The target is a helix-turn-helix domain-containing protein: MEKYLTSNSVCEMFHISKRTLNRWQEKTPWGVPFPAPAFGSDGGTMKRYLTTEVIAWEEKCQVSEPVKKAI

The starting antibody Fv, with its heavy (HC) and light (LC) chains each numbered sequentially: VH: EVQLVQSGAEVKKPGESLKISCKGSGYNFTNSSIGWVRQMPGKGLEWMGIILPYYDRTRYSPSFQGQVTISADKSITTAYLQWSSLKASDTAMYYCARGRGGRYADYGHWGQGTLVTVSS VL: DIVMTQTPLSSPVTLGQPASISCRSSQSLDIIDWPTELYWLQQRPGQPPRLLIYEVSNRASGVPDRFSGSGAGTDFTLKISRVEAEDVGVYYCMQGFRLPVTFGGGTKVEIK

Computed backbone of the complex, before any changes:
Amino acid sequence: MEKYLTSNSVCEMFHISKRTLNRWQEKTPWGVPFPAPAFGSDGGTMKRYLTTEVIAWEEKCQVSEPVKKAI
Amino acid sequence: EVQLVQSGAEVKKPGESLKISCKGSGYNFTNSSIGWVRQMPGKGLEWMGIILPYYDRTRYSPSFQGQVTISADKSITTAYLQWSSLKASDTAMYYCARGRGGRYADYGHWGQGTLVTVSS
Amino acid sequence: DIVMTQTPLSSPVTLGQPASISCRSSQSLDIIDWPTELYWLQQRPGQPPRLLIYEVSNRASGVPDRFSGSGAGTDFTLKISRVEAEDVGVYYCMQGFRLPVTFGGGTKVEIK
Repeated sequence: MEKYLTSNSVCEMFHISKRTLNRWQEKTPWGVPFPAPAFGSDGGTMKRYLTTEVIAWEEKCQVSEPVKKAI
Repeated sequence: EVQLVQSGAEVKKPGESLKISCKGSGYNFTNSSIGWVRQMPGKGLEWMGIILPYYDRTRYSPSFQGQVTISADKSITTAYLQWSSLKASDTAMYYCARGRGGRYADYGHWGQGTLVTVSS
Repeated sequence: DIVMTQTPLSSPVTLGQPASISCRSSQSLDIIDWPTELYWLQQRPGQPPRLLIYEVSNRASGVPDRFSGSGAGTDFTLKISRVEAEDVGVYYCMQGFRLPVTFGGGTKVEIK
């Protein structure tokens, strides 16, 4: 298991755009914000995400009350 | 072209070990998921679990947790389903399916199936 | 676990007539700003499952337009507008909203 994930890897894994990944820093459909990069920034050093934090986030989303549509 | 090619049919006795394979091609194997689905003779579909090879992380259905091992070898783009000790009740067709990473059920491509027969 | 309940169990249909298959989930599959992860599979006799409909209503590549999906929340429907001989098989709904992934019990479509 690689220690870090790139933004490209995250986007491929979740089938999302980089724009969506940036929005996930504030909130996601599951009500749990995506982990902040361990280092890197837009326009600077390439962003890197801790793999363990992404896994923990995904597990938390499985038990969280998602943001439901009003139907 | 995305393809999933499974290993051939198996005839085994109870208590024997078995490892069946699912080789993916035509896509980024490392960043896609592989799910395993059982179909017992004349029955419906049962989800067994999933692996995402980049994480080297598996998630199992509670019904199959501890009963099988799901693994992958990224260097040969192959996923595996493994039993340490087969039972007659393991007789079934086993399918692999390719999903998009964190989408556990978006199975757009399926293997041809591996028939496993376990009898004394 | 999310239980997927599929009706009818069997749907014998006259060639050229419509068929309709219902799938109900034990909880809502809808969330804001994410596709509803409800899928329909077709399994022809002796073949692996094939994706027909993804995300409620989108036809997979190569799926004829006589197949349509609809629904929201807990209630979903697959329709075949004019059943053809090649449509014989078992149809499954499947949810990917929560682990474990679960399937409906299947609906056998056959020509009477």

Every structure and outcome here is a computed prediction, untested by experiment.

What does HC Y55→F / HC R100→Q / LC F97→M do? HC Y55 rests against target M13, T51 and I55, HC R100 hydrogen-bonds to target H15, and LC F97 touches target P66.

Predicted affinity rises, and this becomes the baseline. HC F55 adds target L5 and V54, HC Q100 bonds to H15 through its own backbone, and LC M97 meets target K68. Losing the tyrosine hydroxyl may suit that largely nonpolar patch, but no single substitution can be credited.

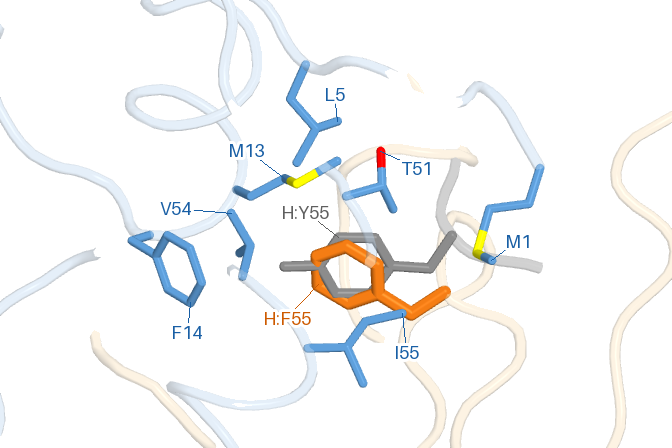
HC Y55→F, with the old side chain gray, the new one orange, and target residues including L5, M13 and I55 blue. Only one of the repeated predictions is pictured each time, with dashes for its possible hydrogen bonds; the text goes by what most predictions agree on, which may be fewer bonds.

How does HC Y104→L fare? This CDR-H3 tyrosine leans on target Q62 and hydrogen-bonds to it.

Predicted binding is about the same, so the baseline stays. Leucine finds no lasting contact, suggesting that the tyrosine's bond contributes little.

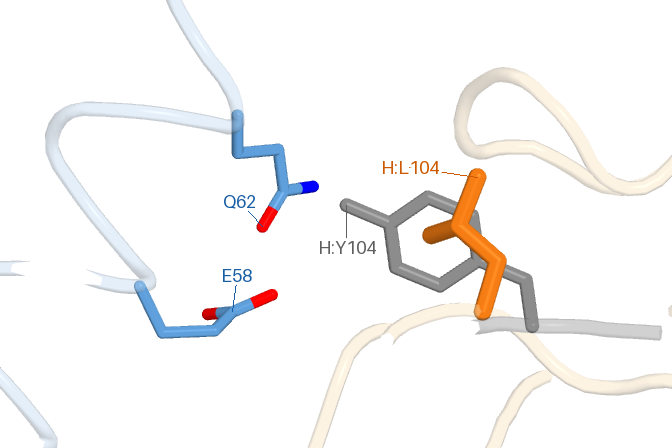
HC Y104→L beside target E58 and Q62.

What about LC M97→W, in CDR-L3? The methionine lies against target K68.

The calculation strongly disfavors it, and methionine stays. The model cannot place this variant reliably. Tryptophan may be too bulky for a site that has accommodated methionine and phenylalanine.

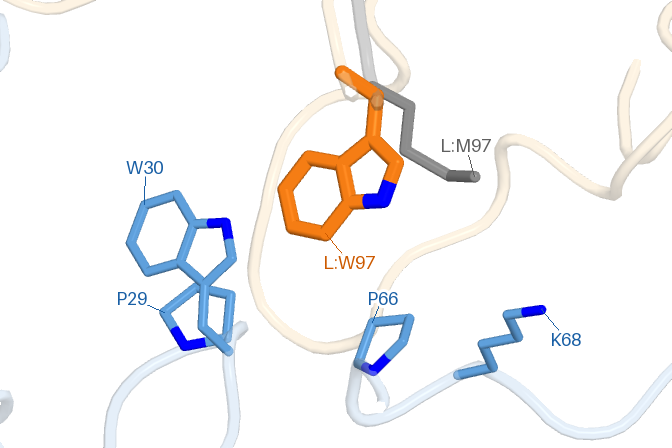
LC M97→W with target P29, W30, P66 and K68.

Does HC Y104→F make a difference? It keeps the ring but removes the hydroxyl from the residue that bonds to target Q62.

Predicted affinity hardly moves, and tyrosine is retained. Phenylalanine only grazes target E58 and Q62, again implying that little depends on this side chain.

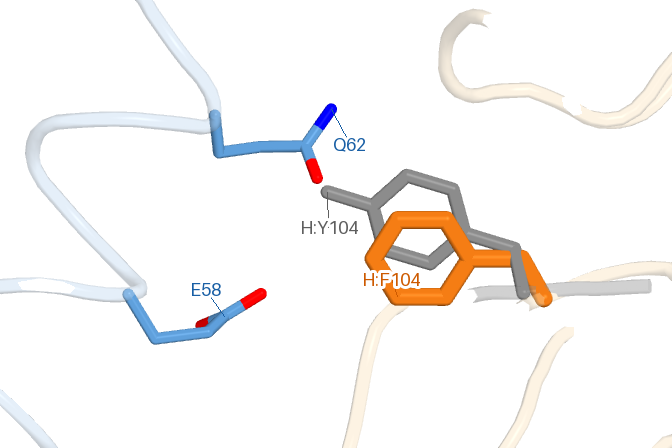
HC Y104→F near target E58 and Q62.

What happens with HC R59→Y / HC Q100→D / HC G101→L? HC R59 forms a salt bridge with target E58 and touches Q62. The HC Q100 backbone bonds to target H15, which HC G101 just brushes.

Predicted binding is far weaker, and the set is dropped. No dependable structure emerges. Removing a positive charge and adding a negative one could be costly against the target's acidic helix, though the effects cannot be separated.

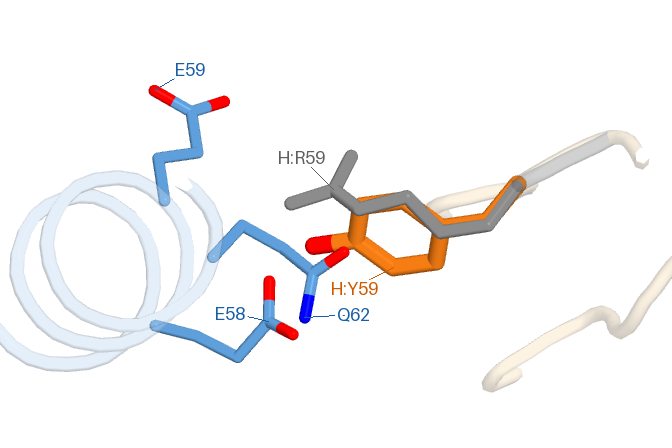
HC R59→Y overlaid on the baseline pose, with target E58, E59 and Q62.

How does LC R98→K compare? The CDR-L3 arginine hydrogen-bonds to the backbone of target Q62 and S64 and rests on P66.

The calculation has no clear preference, so arginine remains. Lysine keeps the P66 contact and trades the backbone bonds for a salt bridge with target E65, plausibly an even exchange.

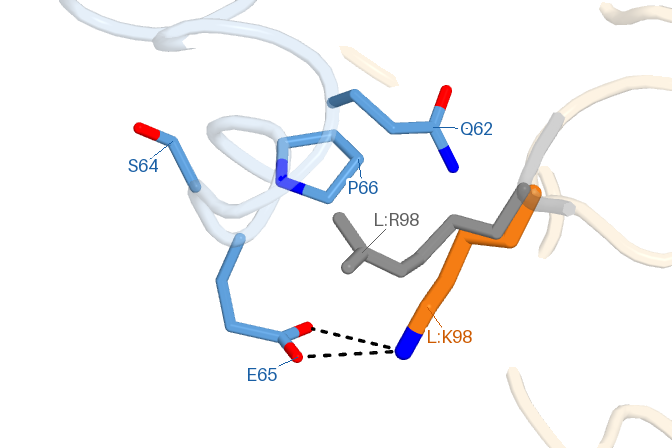
LC R98→K with target Q62, S64, E65 and P66.

What comes of HC F55→I? This CDR-H2 ring sits among target L5, M13, T51, V54 and I55.

Predicted affinity falls, and phenylalanine stays. Isoleucine misses M13 and V54, and some LC contacts also disappear. Hydrophobicity alone seems insufficient: a broad ring probably covers the patch better than a short, branched chain.

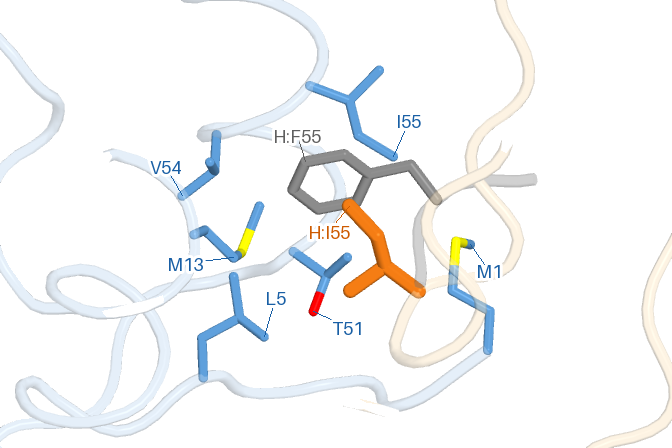
HC F55→I among target L5, M13, T51, V54 and I55.

And HC R103→N? In the baseline, this CDR-H3 arginine lies against target W30.

The substitution is expected to hurt and is set aside. Its binding geometry is uncertain, but asparagine may lack the reach to lie along the tryptophan ring.

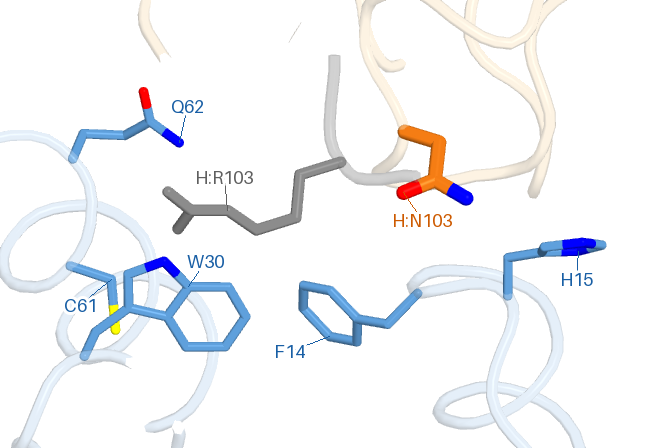
HC R103→N with target F14, H15 and W30.

What does HC G102→L change? The CDR-H3 glycine makes only glancing contact with target F14 and H15.

Predicted binding is stronger, and leucine joins the baseline. It presses against target F14 while its backbone bonds to that of target M13. Covering an aromatic surface likely outweighs the hydrogen bonds lost at HC Y54, Q100 and Y104.

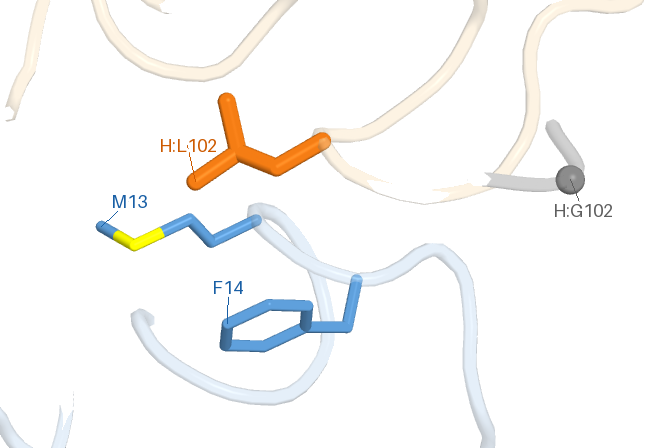
HC G102→L with target M13 and F14, the old binder overlaid on the new pose.

How about HC G101→V, next door? This glycine only skims target M13.

The calculation favors it, and valine is carried forward. It contacts target M13 and F14, while HC L102 now also reaches target W24, W30 and W57. Valine may steady the loop and seat its neighbor among those rings, apparently offsetting the lost bonds from HC N28 and N31 to target E12.

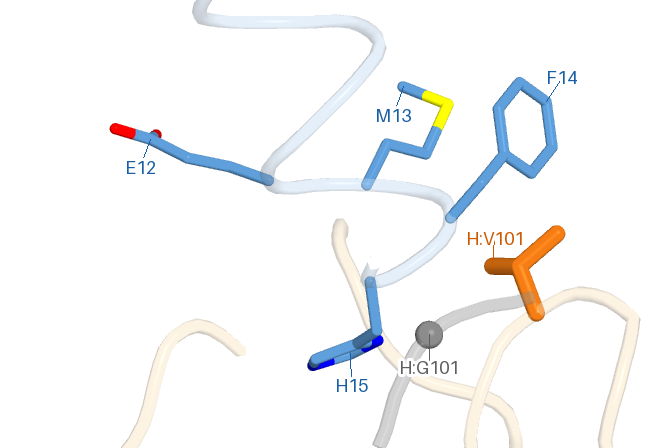
HC G101→V beside target E12, M13, F14 and H15.

Does HC Y54→F matter? The CDR-H2 tyrosine covers target M1, L5, M13 and T51.

Predicted affinity is essentially level, leaving the baseline as it is. Phenylalanine keeps all those contacts except M1, so the ring seems to do most of the work.

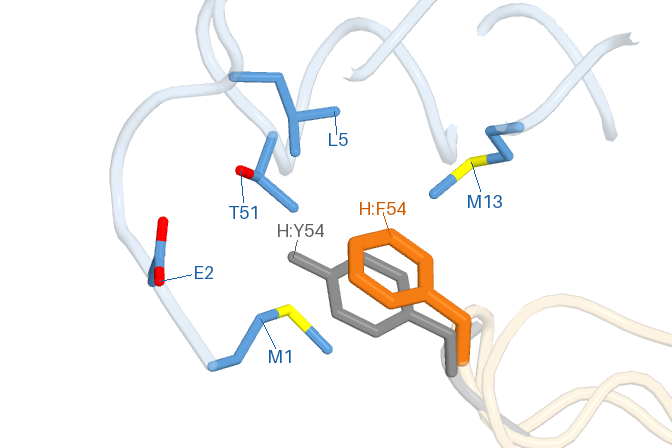
HC Y54→F with target M1, L5, M13 and T51.

What follows from HC L102→H / HC R103→K / LC I32→Y? HC L102 sits in the target's aromatic cluster, HC R103 now bonds to the backbone of target F14 and H15, and LC I32 pairs backbones with target V67.

Predicted affinity is lower, and none is kept. Histidine bonds to target E58 but loses W24 and W57, while lysine has no stable partner. Tyrosine preserves the V67 bond and adds target K27. The HC losses look the likelier cause, though this step does not isolate them.

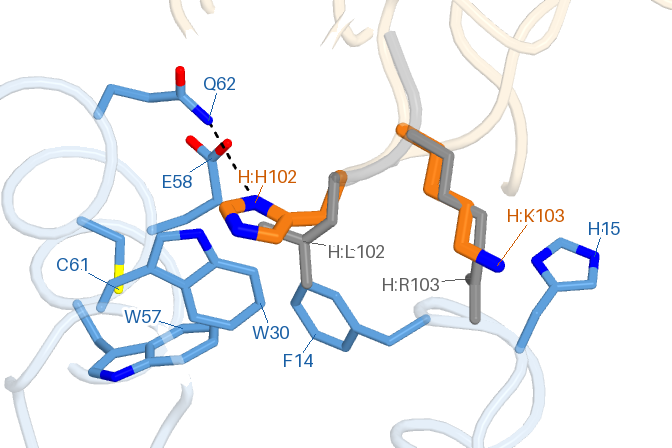
HC L102→H / HC R103→K with target F14, H15, W30, W57 and E58.

Where does HC V101→E / HC R103→N / HC Y104→N lead? The valine touches target M13 and F14, the arginine holds the target backbone at F14 and H15, and the tyrosine now bonds to target E58.

Predicted affinity falls sharply, so the baseline holds. There is no trustworthy pose to inspect. HC R103→N was already disfavored alone in an earlier baseline, and a charge beside nonpolar M13 and F14 may add to the cost.

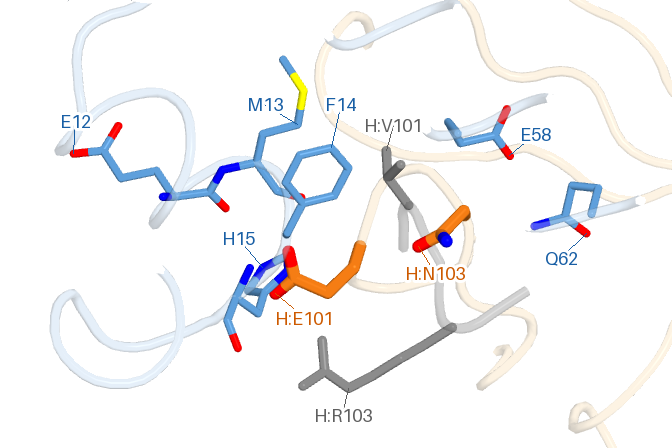
HC V101→E / HC R103→N overlaid on the baseline pose, near target M13, F14 and H15.

What is the effect of HC R59→N / LC S28→T / LC D33→Y? HC R59 pairs with target E58 and touches Q62. In CDR-L1, LC S28 grazes target K68, and LC D33 brushes target K27 and P29.

Predicted binding is little changed, and the set is not adopted. Asparagine bonds to target Q62, threonine settles against K68, and tyrosine meets R23 and K27. HC R57 takes over the salt bridge to E58, which may cushion the loss of HC R59.

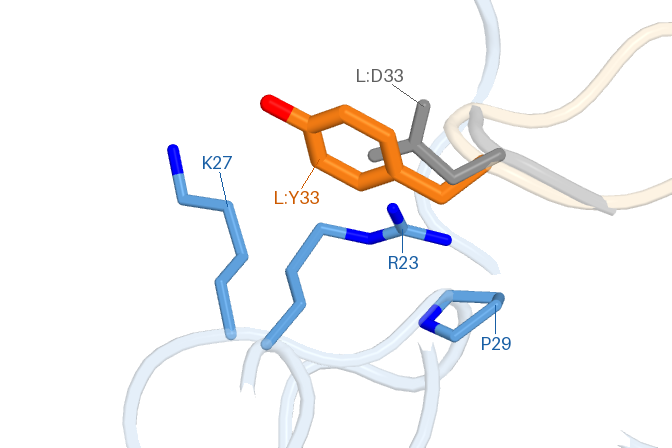
LC D33→Y beside target R23, K27 and P29.

How does HC V101→I / HC L102→E / LC I31→W turn out? The HC pair covers target M13 and the aromatic cluster, while LC I31 touches target P29, P66, V67 and K68.

This step is heavily disfavored by the calculation and is discarded. The model settles on no reliable arrangement. Burying glutamate among aromatic rings is a plausible cause, as is crowding by either larger side chain.

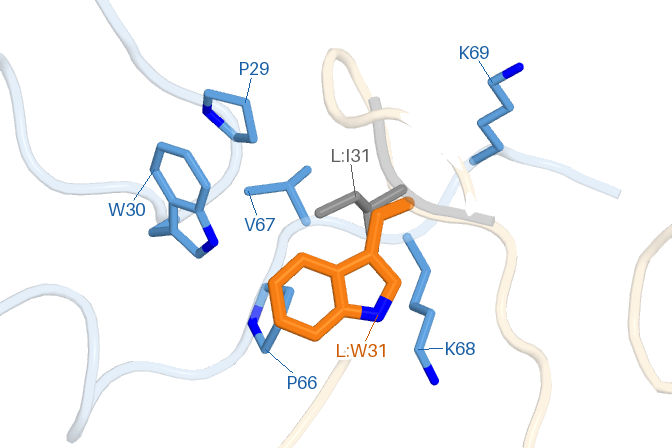
LC I31→W overlaid on the baseline pose, with target P29, P66, V67 and K68.

What does HC Q100→T bring? The glutamine now rests against target H15.

Predicted binding is weaker, so glutamine stays. Threonine still touches H15, so that contact does not explain the result. Its branching might shift CDR-H3: HC R103 loses its bond to the target F14 backbone, and farther away LC R98 loses its salt bridge with target E65.

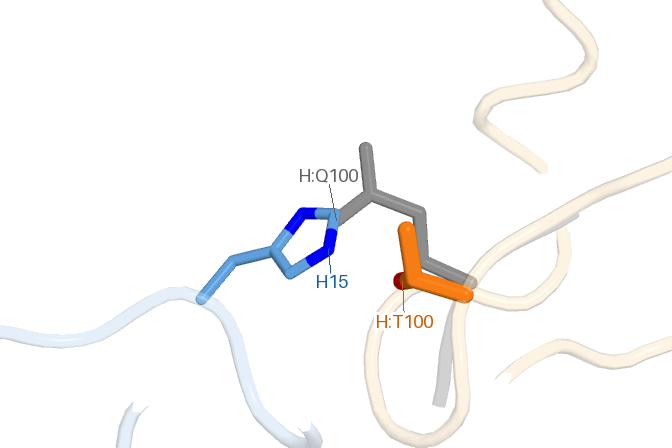
HC Q100→T next to target H15.

The best design carries HC Y55→F / HC R100→Q / HC G101→V / HC G102→L / LC F97→M, and its predicted affinity is far higher than the starting design's, with a confidently modelled interface.

Its sequence: VH: EVQLVQSGAEVKKPGESLKISCKGSGYNFTNSSIGWVRQMPGKGLEWMGIILPYFDRTRYSPSFQGQVTISADKSITTAYLQWSSLKASDTAMYYCARGQVLRYADYGHWGQGTLVTVSS VL: DIVMTQTPLSSPVTLGQPASISCRSSQSLDIIDWPTELYWLQQRPGQPPRLLIYEVSNRASGVPDRFSGSGAGTDFTLKISRVEAEDVGVYYCMQGMRLPVTFGGGTKVEIK

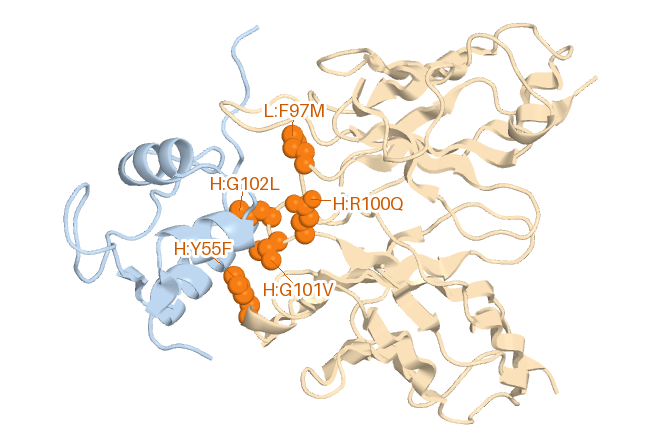
The whole final complex, with the target pale blue, the binder pale orange, and side chains that differ from the start as orange spheres.

For this target, the predictions favor well-fitted nonpolar side chains on its hydrophobic surface. The clearest evidence is in CDR-H3, where HC V101 covers target M13 and F14 and HC L102 sits among target F14, W24, W30 and W57. Rings at HC 54 and 55 cover the neighboring patch around target L5, M13 and I55, with either tyrosine or phenylalanine serving at HC 54.

Around that core, the calculation prefers glutamine to threonine at HC 100 and arginine to asparagine at HC 103. HC R57 and R59 pair with target E59 and E58, though HC R59 appears replaceable alongside other substitutions. LC D30, I31 and I32 follow target P66 to K69, LC W34 meets target W24, P29 and W30, and LC 98 accepts arginine or lysine. HC 104 tolerates leucine or phenylalanine.

The predictions argue against tryptophan at LC 97 and isoleucine at HC 55. Less certainly, since these appear only in combinations, they also argue against acidic residues at HC 100 to 102, or a polar side chain in place of HC L102.